The target is an intracellular proteinase inhibitor BsuPI domain-containing protein from Streptosporangiaceae.

Target sequence: MDAISSLSRPYVYVWIEGAYGTETVQLAFTGVGVKPTEDDWRAAEWNTASITREGAEARVLVGPGSPNELPVGTYDVWARVTAPVEQPVMLAGQLPIV

Starting nanobody, numbered sequentially along the chain: QVQLVESGGGLVQAGGSLRLSCAASGLRIRSYGMAWFRRAPGKEREFVAAINPSGTSPYYADSVKGRFTISRDHAKNTVSLQMNSLRPEDTAVYYCAADRVFTIGSAYRESAYSYWGQGTRVTVSA

Computed backbone of the complex, before any changes:
Amino acid sequence: MDAISSLSRPYVYVWIEGAYGTETVQLAFTGVGVKPTEDDWRAAEWNTASITREGAEARVLVGPGSPNELPVGTYDVWARVTAPVEQPVMLAGQLPIV
Amino acid sequence: QVQLVESGGGLVQAGGSLRLSCAASGLRIRSYGMAWFRRAPGKEREFVAAINPSGTSPYYADSVKGRFTISRDHAKNTVSLQMNSLRPEDTAVYYCAADRVFTIGSAYRESAYSYWGQGTRVTVSA
Repeated sequence: MDAISSLSRPYVYVWIEGAYGTETVQLAFTGVGVKPTEDDWRAAEWNTASITREGAEARVLVGPGSPNELPVGTYDVWARVTAPVEQPVMLAGQLPIV
Repeated sequence: QVQLVESGGGLVQAGGSLRLSCAASGLRIRSYGMAWFRRAPGKEREFVAAINPSGTSPYYADSVKGRFTISRDHAKNTVSLQMNSLRPEDTAVYYCAADRVFTIGSAYRESAYSYWGQGTRVTVSA
């Protein structure tokens, strides 16, 4: 166990290729193999220090006392970026919560 | 084919320094959280350090904080571990690991990482 408790309120980070870092961004956490519905999307923020011409890093605060308390389990992590016309949705990977 | 290849291990006296490097092929580390783990003889593999995809948020095990520094070089597609003030208890095989989703809440766990290197041996003599 490192110095940071698993009970902490950490960010979940996902790099989004091609994003400008100014769009509306959301993450969703679903059961493995389950596609998100509208109720699954959580407001995310851009890590402004991460923004480059190649993309940007989105993050969502999770854990006890955050808006995004995730029960123990393994989740598919999704990202949704909303531009004026387009709204791409992508599967980012899996996240085990302990 | 994804490959993570560690290098830079060796024999060093206590108080010395080493710099480990993990070269990635088949993936772009910019899109991945990266970590170092280590396994001492006769022990389970343990977390050493991790860093988010952008490189803005490094995290360290208590036993190495202040002595080790994790860093990224996206142009070379490598992640590095600078190890200073080495102690005999730092003797281990060091492994590089990668995953698309990063959080410190699970970064300590081997199960959080999809890709692993073969390891590089570090021996710290008294």

All structures and binding outcomes here are computed predictions, with no experiment behind them.

## Design 1: Thr103 to Phe

The starting nanobody is the first template. Its Thr103, in CDR3, hydrogen-bonds to the backbone of target Tyr11 and rests against Val12 and Leu95. With Phe in its place, the binder's hold is predicted to tighten, and this design becomes the template.

The ring gives up the hydrogen bond but adds contacts with target Pro10, Val62 and Ile97. Filling this hydrophobic patch probably repays the loss, even though binder Arg30 also drops its salt bridge to target Glu54.

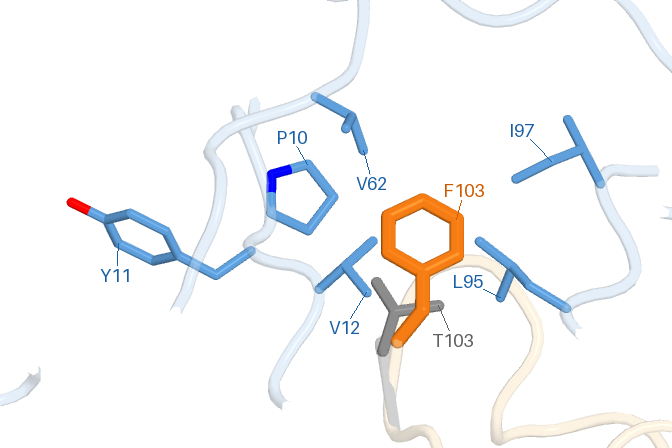
Thr103 to Phe, with the old side chain gray, the new one orange, and target residues including Pro10, Val12, Val62, Leu95 and Ile97 blue. In every panel, a dashed line is a polar contact in that particular model; the text counts only contacts that most of the models share.

## Design 2: Ile104 to Ser

Binder Ile104 lies against target Ile4 and Pro10. The Ser variant is predicted to bind about as tightly as the template, which stays unchanged.

Ser104 hydrogen-bonds to the backbone of target Tyr11 through both its main chain and its hydroxyl. Elsewhere, binder Tyr59 gains a bond to target Tyr13, while binder Ser106 leaves target Pro96. The gains and losses seem to cancel.

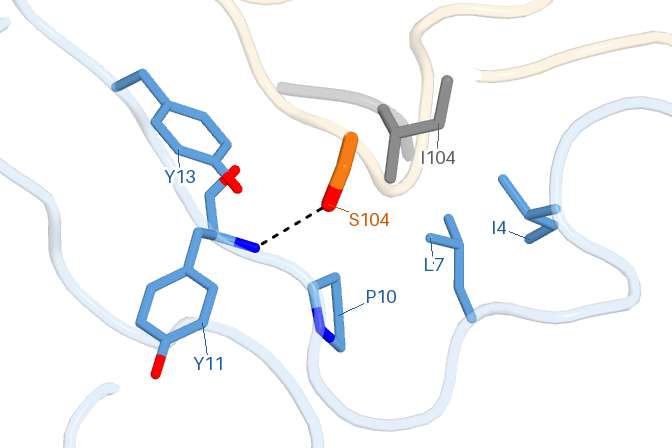
Ile104 to Ser, beside target Ile4, Pro10 and Tyr11.

## Design 3: Ser57 to Leu

In CDR2, Ser57 hydrogen-bonds to target Tyr13. The predicted outcome of replacing it with Leu is a loss of binding, so Ser stays.

Leu57 still touches the tyrosine, but its side chain cannot form a hydrogen bond. This suggests that Tyr13 is better served by a polar partner here.

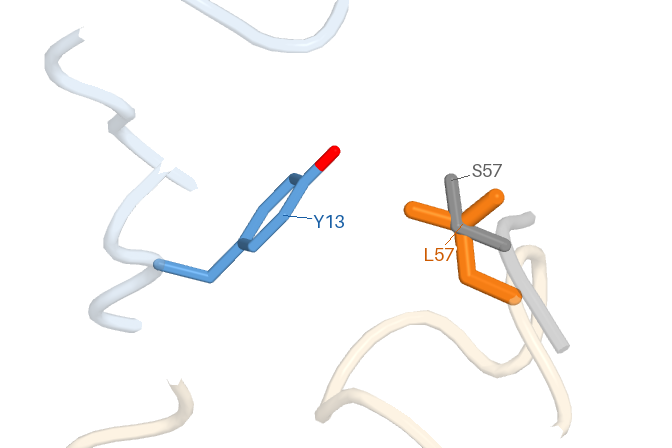
Ser57 to Leu, beside target Tyr13.

## Design 4: Ser57, Ile104 and Ser106

This design combines Ser57 to Asp, Ile104 to Ser and Ser106 to Gln. On the target, Ser57 bonds to Tyr13, Ile104 touches Ile4 and Pro10, and Ser106 rests on Pro96 and bonds to its backbone. Computed engagement improves on the template, and all three replacements carry forward.

Asp57 keeps the bond to target Tyr13 and packs against it, Ser104 bonds to the backbone of target Tyr11, and Gln106 reaches that of target Val98. Binder Arg30 regains its salt bridge, and binder Tyr59 bonds to Tyr13. The richer polar network may explain the gain. Ser104 was neutral alone, but no single replacement can be credited.

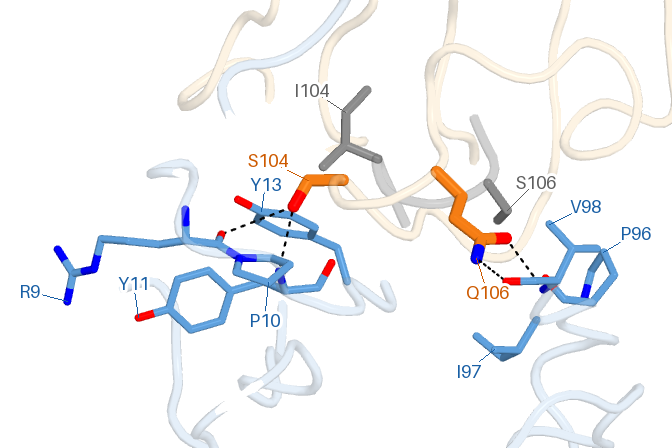
Ile104 to Ser and Ser106 to Gln, with target Pro10, Tyr11, Pro96 and Val98.

## Design 5: Arg30, Pro53 and Val101

The replacements are Arg30 to Lys, Pro53 to Ala and Val101 to Leu. Arg30, in CDR1, lies on target Trp15 and pairs with Glu54. Pro53 touches target Tyr13 and Glu57, and Val101 sits among target Val77, Ala92, Gly93 and Leu95. Of template and variant, the template is by far the better predicted binder, and it stays.

Lys30 trades both partners for target Glu17, Ala53 has only a backbone bond to target Glu57, and Leu101 adds target Gln94. Lost packing on the two aromatics is a plausible cause, though the larger Leu may also fit less well.

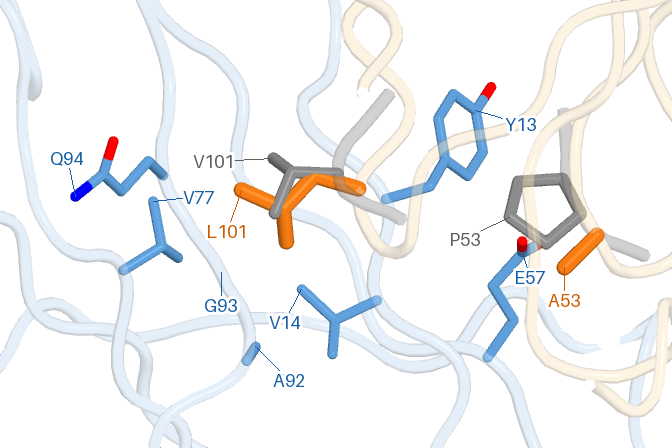
Val101 to Leu and Pro53 to Ala, with target Tyr13, Glu57, Val77 and Ala92.

## Design 6: Pro53, Phe103 and Gly105

Here Pro53 to Phe joins Phe103 to Ile and Gly105 to Val. Pro53 meets target Tyr13 and Glu57, Phe103 fills the hydrophobic patch, and Gly105 just grazes target Pro10. Taken together, the replacements appear to disfavor predicted binding strongly, and none is kept.

No reliable pose emerges, so there are no contacts to explain the loss. Added bulk at two positions and a missing ring at the third are all candidates.

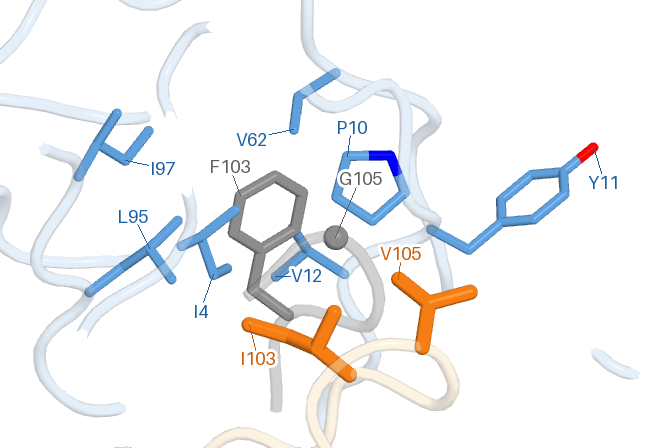
Phe103 to Ile and Gly105 to Val, with target Pro10, Val12, Leu95 and Ile97.

## Design 7: Ser54 to Arg

Binder Ser54 hydrogen-bonds to target Asn47 and Glu57 and nestles against Ser50. With Arg there, the binder's hold is expected to loosen greatly, so the template stands.

This one replacement leaves the nanobody without a dependable placement. I infer that the site suits a small hydroxyl side chain, and that an opposite charge next to Glu57 cannot make up for a poor fit.

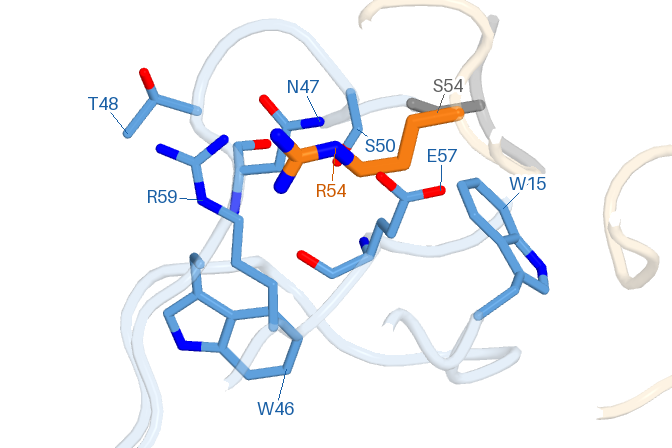
Ser54 to Arg, laid onto the template's pose, with target Asn47, Ser50, Glu57 and Arg59.

## Design 8: Arg28, Ser31 and Gln106

This design makes Arg28 to Thr, Ser31 to Arg and Gln106 to Leu. Arg28 forms salt bridges with target Glu17 and Glu54, Ser31 brushes target Trp15, and Gln106 bonds to the backbone of target Val98. The variant is predicted to bind much less tightly than the template and is set aside.

Thr28 has no lasting contact, though Arg31 picks up Glu17. Leu106 leans on target Ile97 without the hydrogen bond, and binder Arg100 loses its bond to the backbone of Trp15. The lost polar contacts probably outweigh the new bridge.

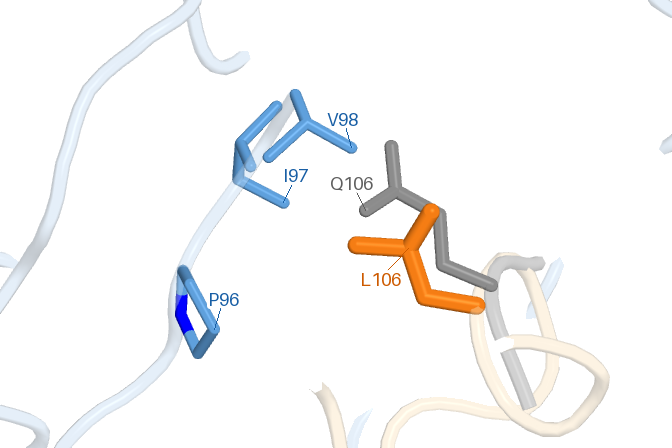
Gln106 to Leu, beside target Pro96, Ile97 and Val98.

## Design 9: Ser54, Ser104 and Ser111

Three serines change: Ser54 to Val, Ser104 to Glu and Ser111 to Lys. The first bonds to target Asn47 and Glu57, the second bonds to target Tyr11, and the third scarcely reaches target Pro96. The computed outcome is a large loss of engagement, and the serines stay.

The pose is too uncertain to read. Removing the hydrogen-bonding hydroxyls at 54 and 104 is a reasonable suspect, but the effects cannot be separated.

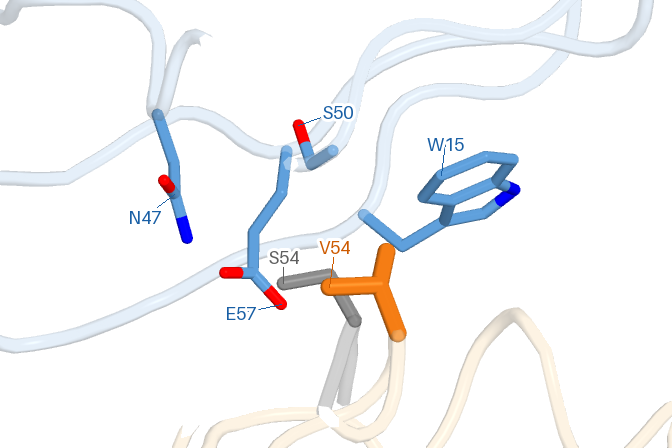
Ser54 to Val, with target Trp15, Asn47, Ser50 and Glu57.

## Design 10: Arg30, Ser54 and Asp57

Arg30 to Tyr, Ser54 to Arg and Asp57 to Tyr come together. On the target, Arg30 holds Trp15 and Glu54, Ser54 holds Asn47, Ser50 and Glu57, and Asp57 holds Tyr13. Modelled engagement is sharply reduced relative to the template, which is retained.

No convincing complex forms in the model. Arg54 did the same alone, so it may be sufficient cause, and we learn little about either new tyrosine.

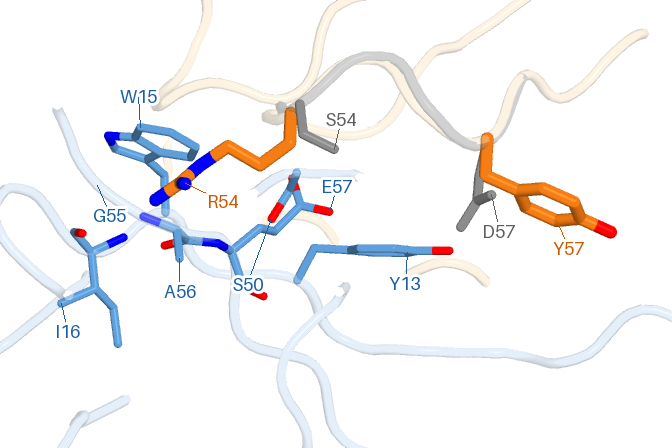
Ser54 to Arg and Asp57 to Tyr, laid onto the template's pose, with target Tyr13, Trp15, Ser50 and Glu57.

## Design 11: Ser31, Pro58 and Asp99

The replacements are Ser31 to Arg, Pro58 to Thr and Asp99 to Val. Ser31 and Asp99 only skim target Trp15 and Gln94, respectively, and Pro58 has no consistent target contact. Of the two designs, the variant is the better predicted binder, and it becomes the template.

Arg31 forms a salt bridge with target Glu17, while Thr58 and Val99 make no stable contact. The bridge is the visible explanation, but indirect effects on loop shape are possible. Arg31 also made it in design 8, so the bridge does not guarantee a gain.

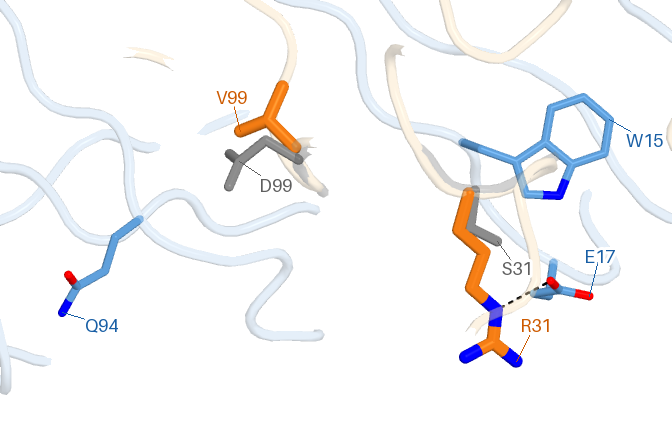
Ser31 to Arg and Asp99 to Val, with target Trp15, Glu17 and Gln94.

## Design 12: Val101, Phe102 and Gly105

CDR3 receives Val101 to Thr, Phe102 to Leu and Gly105 to Tyr. Val101 occupies the surface around target Val77 and Leu95, Phe102 lies on target Tyr13 and pairs with its backbone, and Gly105 grazes target Pro10. As a set, these appear to weaken predicted binding severely and are dropped.

With no trustworthy pose, the cause is open. Thr brings a hydroxyl to a nonpolar site, Leu removes a ring, and Tyr may not fit where Gly did.

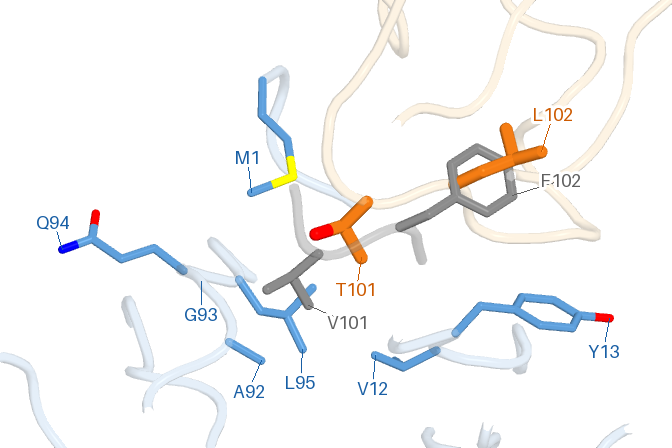
Val101 to Thr and Phe102 to Leu, with target Tyr13, Ala92, Gly93 and Leu95.

## Design 13: Asp57, Ser104 and Gln106

Asp57 to Gly, Ser104 to Gly and Gln106 to Ser shorten side chains that bond to target Tyr13 and the backbones of Tyr11 and Val98, respectively. With all three present, the predicted hold loosens greatly, and the template stays.

Gly57 loses contact, Gly104 keeps only the main-chain bond, and Ser106 hardly reaches target Pro96. Binder Tyr59 also releases Tyr13. These side-chain hydrogen bonds seem to matter collectively.

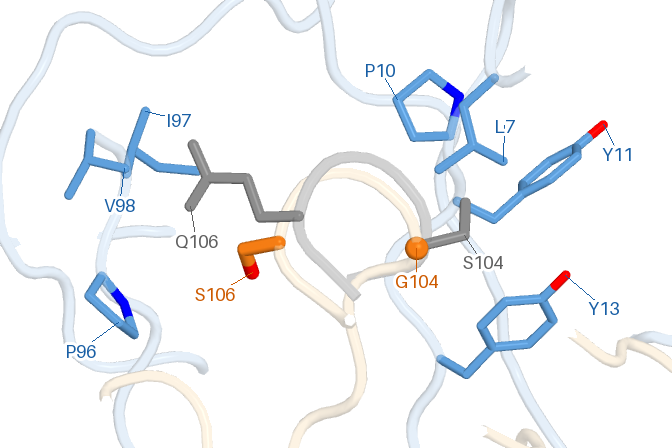
Ser104 to Gly and Gln106 to Ser, with target Tyr11, Pro96, Ile97 and Val98.

## Design 14: Ser54, Phe103 and Gln106

This design carries Ser54 to Tyr, Phe103 to Met and Gln106 to Asp. Ser54 bonds to target Asn47 and Glu57, Phe103 covers the hydrophobic patch and target Tyr11, and Gln106 engages target Ile97 and Val98. The variant is expected to bind far less tightly than the template and is not kept.

Tyr54 spreads onto target Trp15, Ala49 and Thr52 but loses the serine's side-chain bonds. Met103 misses target Tyr11 and Val62, and Asp106 makes only glancing contacts. The extra packing apparently cannot offset these losses.

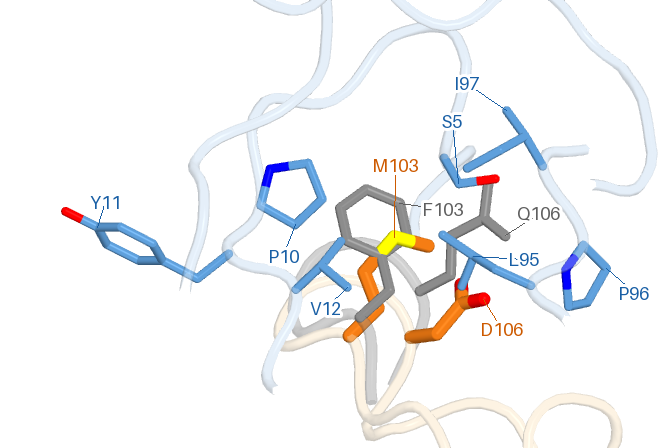
Phe103 to Met and Gln106 to Asp, with target Pro10, Val12, Leu95, Pro96 and Ile97.

## Design 15: Arg31, Phe102 and Phe103

The replacements are Arg31 to Trp, Phe102 to Glu and Phe103 to Asp. Arg31 pairs with target Glu17, Phe102 with target Tyr13, and Phe103 with the hydrophobic patch. The predicted result is a large loss of binding, leaving the template in place.

The model finds no credible pose. Burying carboxylates where two rings sat is probably costly, and Trp cannot form the salt bridge.

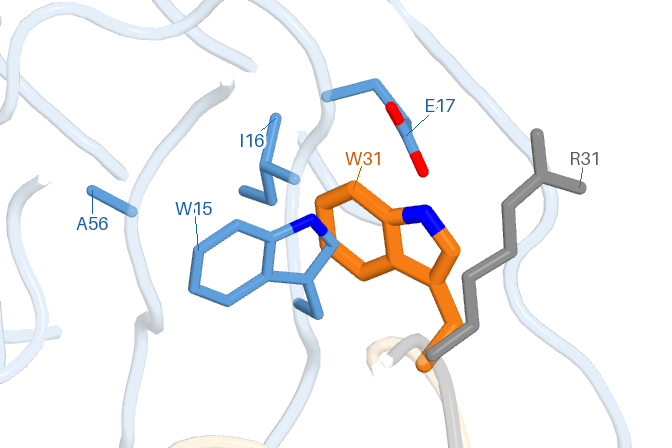
Arg31 to Trp, laid onto the template's pose, with target Trp15 and Glu17.

## Design 16: Arg30, Asn52 and Ser104

Arg30 to Ser accompanies Asn52 to Asp and Ser104 to Val. Arg30 contacts target Trp15 and Glu54, Asn52 touches target Tyr13 and bonds to Glu57, and Ser104 bonds to target Tyr11. Computed engagement falls far below that of the template, which stands.

Ser30 loses the salt bridge, Asp52 puts a negative charge beside target Glu57, and Val104 exchanges its hydroxyl bond for packing. Repulsion and lost polar contacts likely outweigh a new bridge from binder Asp57 to target Arg59.

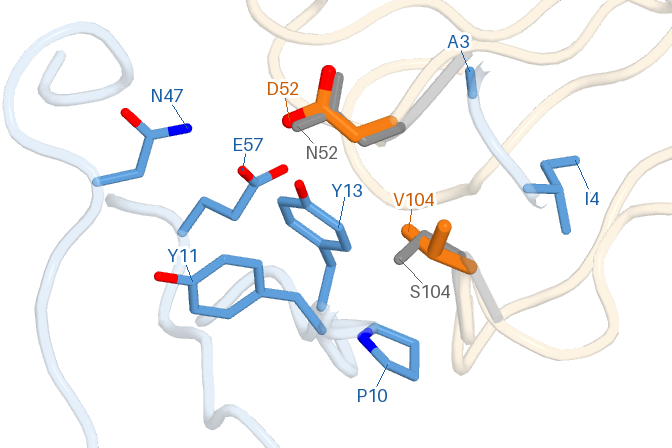
Ser104 to Val and Asn52 to Asp, with target Pro10, Tyr11, Tyr13 and Glu57.

## Design 17: Phe103 to Leu

Binder Phe103 touches target Pro10, Tyr11, Val12, Val62, Leu95 and Ile97. Taken on its own, Phe103 to Leu appears to disfavor predicted binding strongly, so Phe stays.

Leu103 reaches only Pro10 and Leu95. Hydrophobicity alone seems insufficient, and the patch probably needs the ring's breadth.

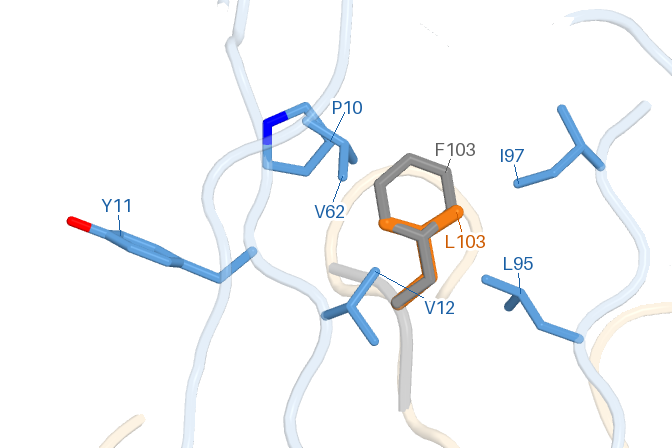
Phe103 to Leu, with target Pro10, Tyr11, Val12, Val62, Leu95 and Ile97.

## What the target wants

The best overall is design 11, predicted to bind far better than the start, with a confidently modelled interface. It carries Ser31 to Arg, Ser57 to Asp, Pro58 to Thr, Asp99 to Val, Thr103 to Phe, Ile104 to Ser and Ser106 to Gln.

Final sequence: QVQLVESGGGLVQAGGSLRLSCAASGLRIRRYGMAWFRRAPGKEREFVAAINPSGTDTYYADSVKGRFTISRDHAKNTVSLQMNSLRPEDTAVYYCAAVRVFFSGQAYRESAYSYWGQGTRVTVSA

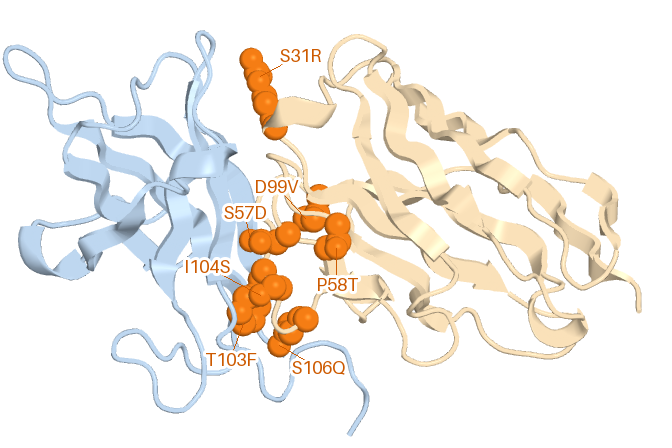
The whole final complex, with the target pale blue, the binder pale orange, and side chains that differ from the start as orange spheres.

Single replacements give the firmest lessons. The predictions favor a broad aromatic ring at binder position 103, spanning the patch around target Val12 and Leu95, and a small hydroxyl side chain at 54, beside target Asn47 and Glu57. At 57 they favor a short hydrogen-bonding partner for target Tyr13.

With less certainty, the combined replacements favor binder Val101 and Phe102 for packing, Ser104 and Gln106 for bonds to the target backbone, and Pro53 and neutral Asn52 beside target Glu57. They also favor CDR1 arginines facing target Glu17 and Glu54. The predictions argue against bulk at 54, a smaller side chain at 103, acids at 52, 102 or 103, and stripping away the hydrogen bonds that surround the hydrophobic contacts.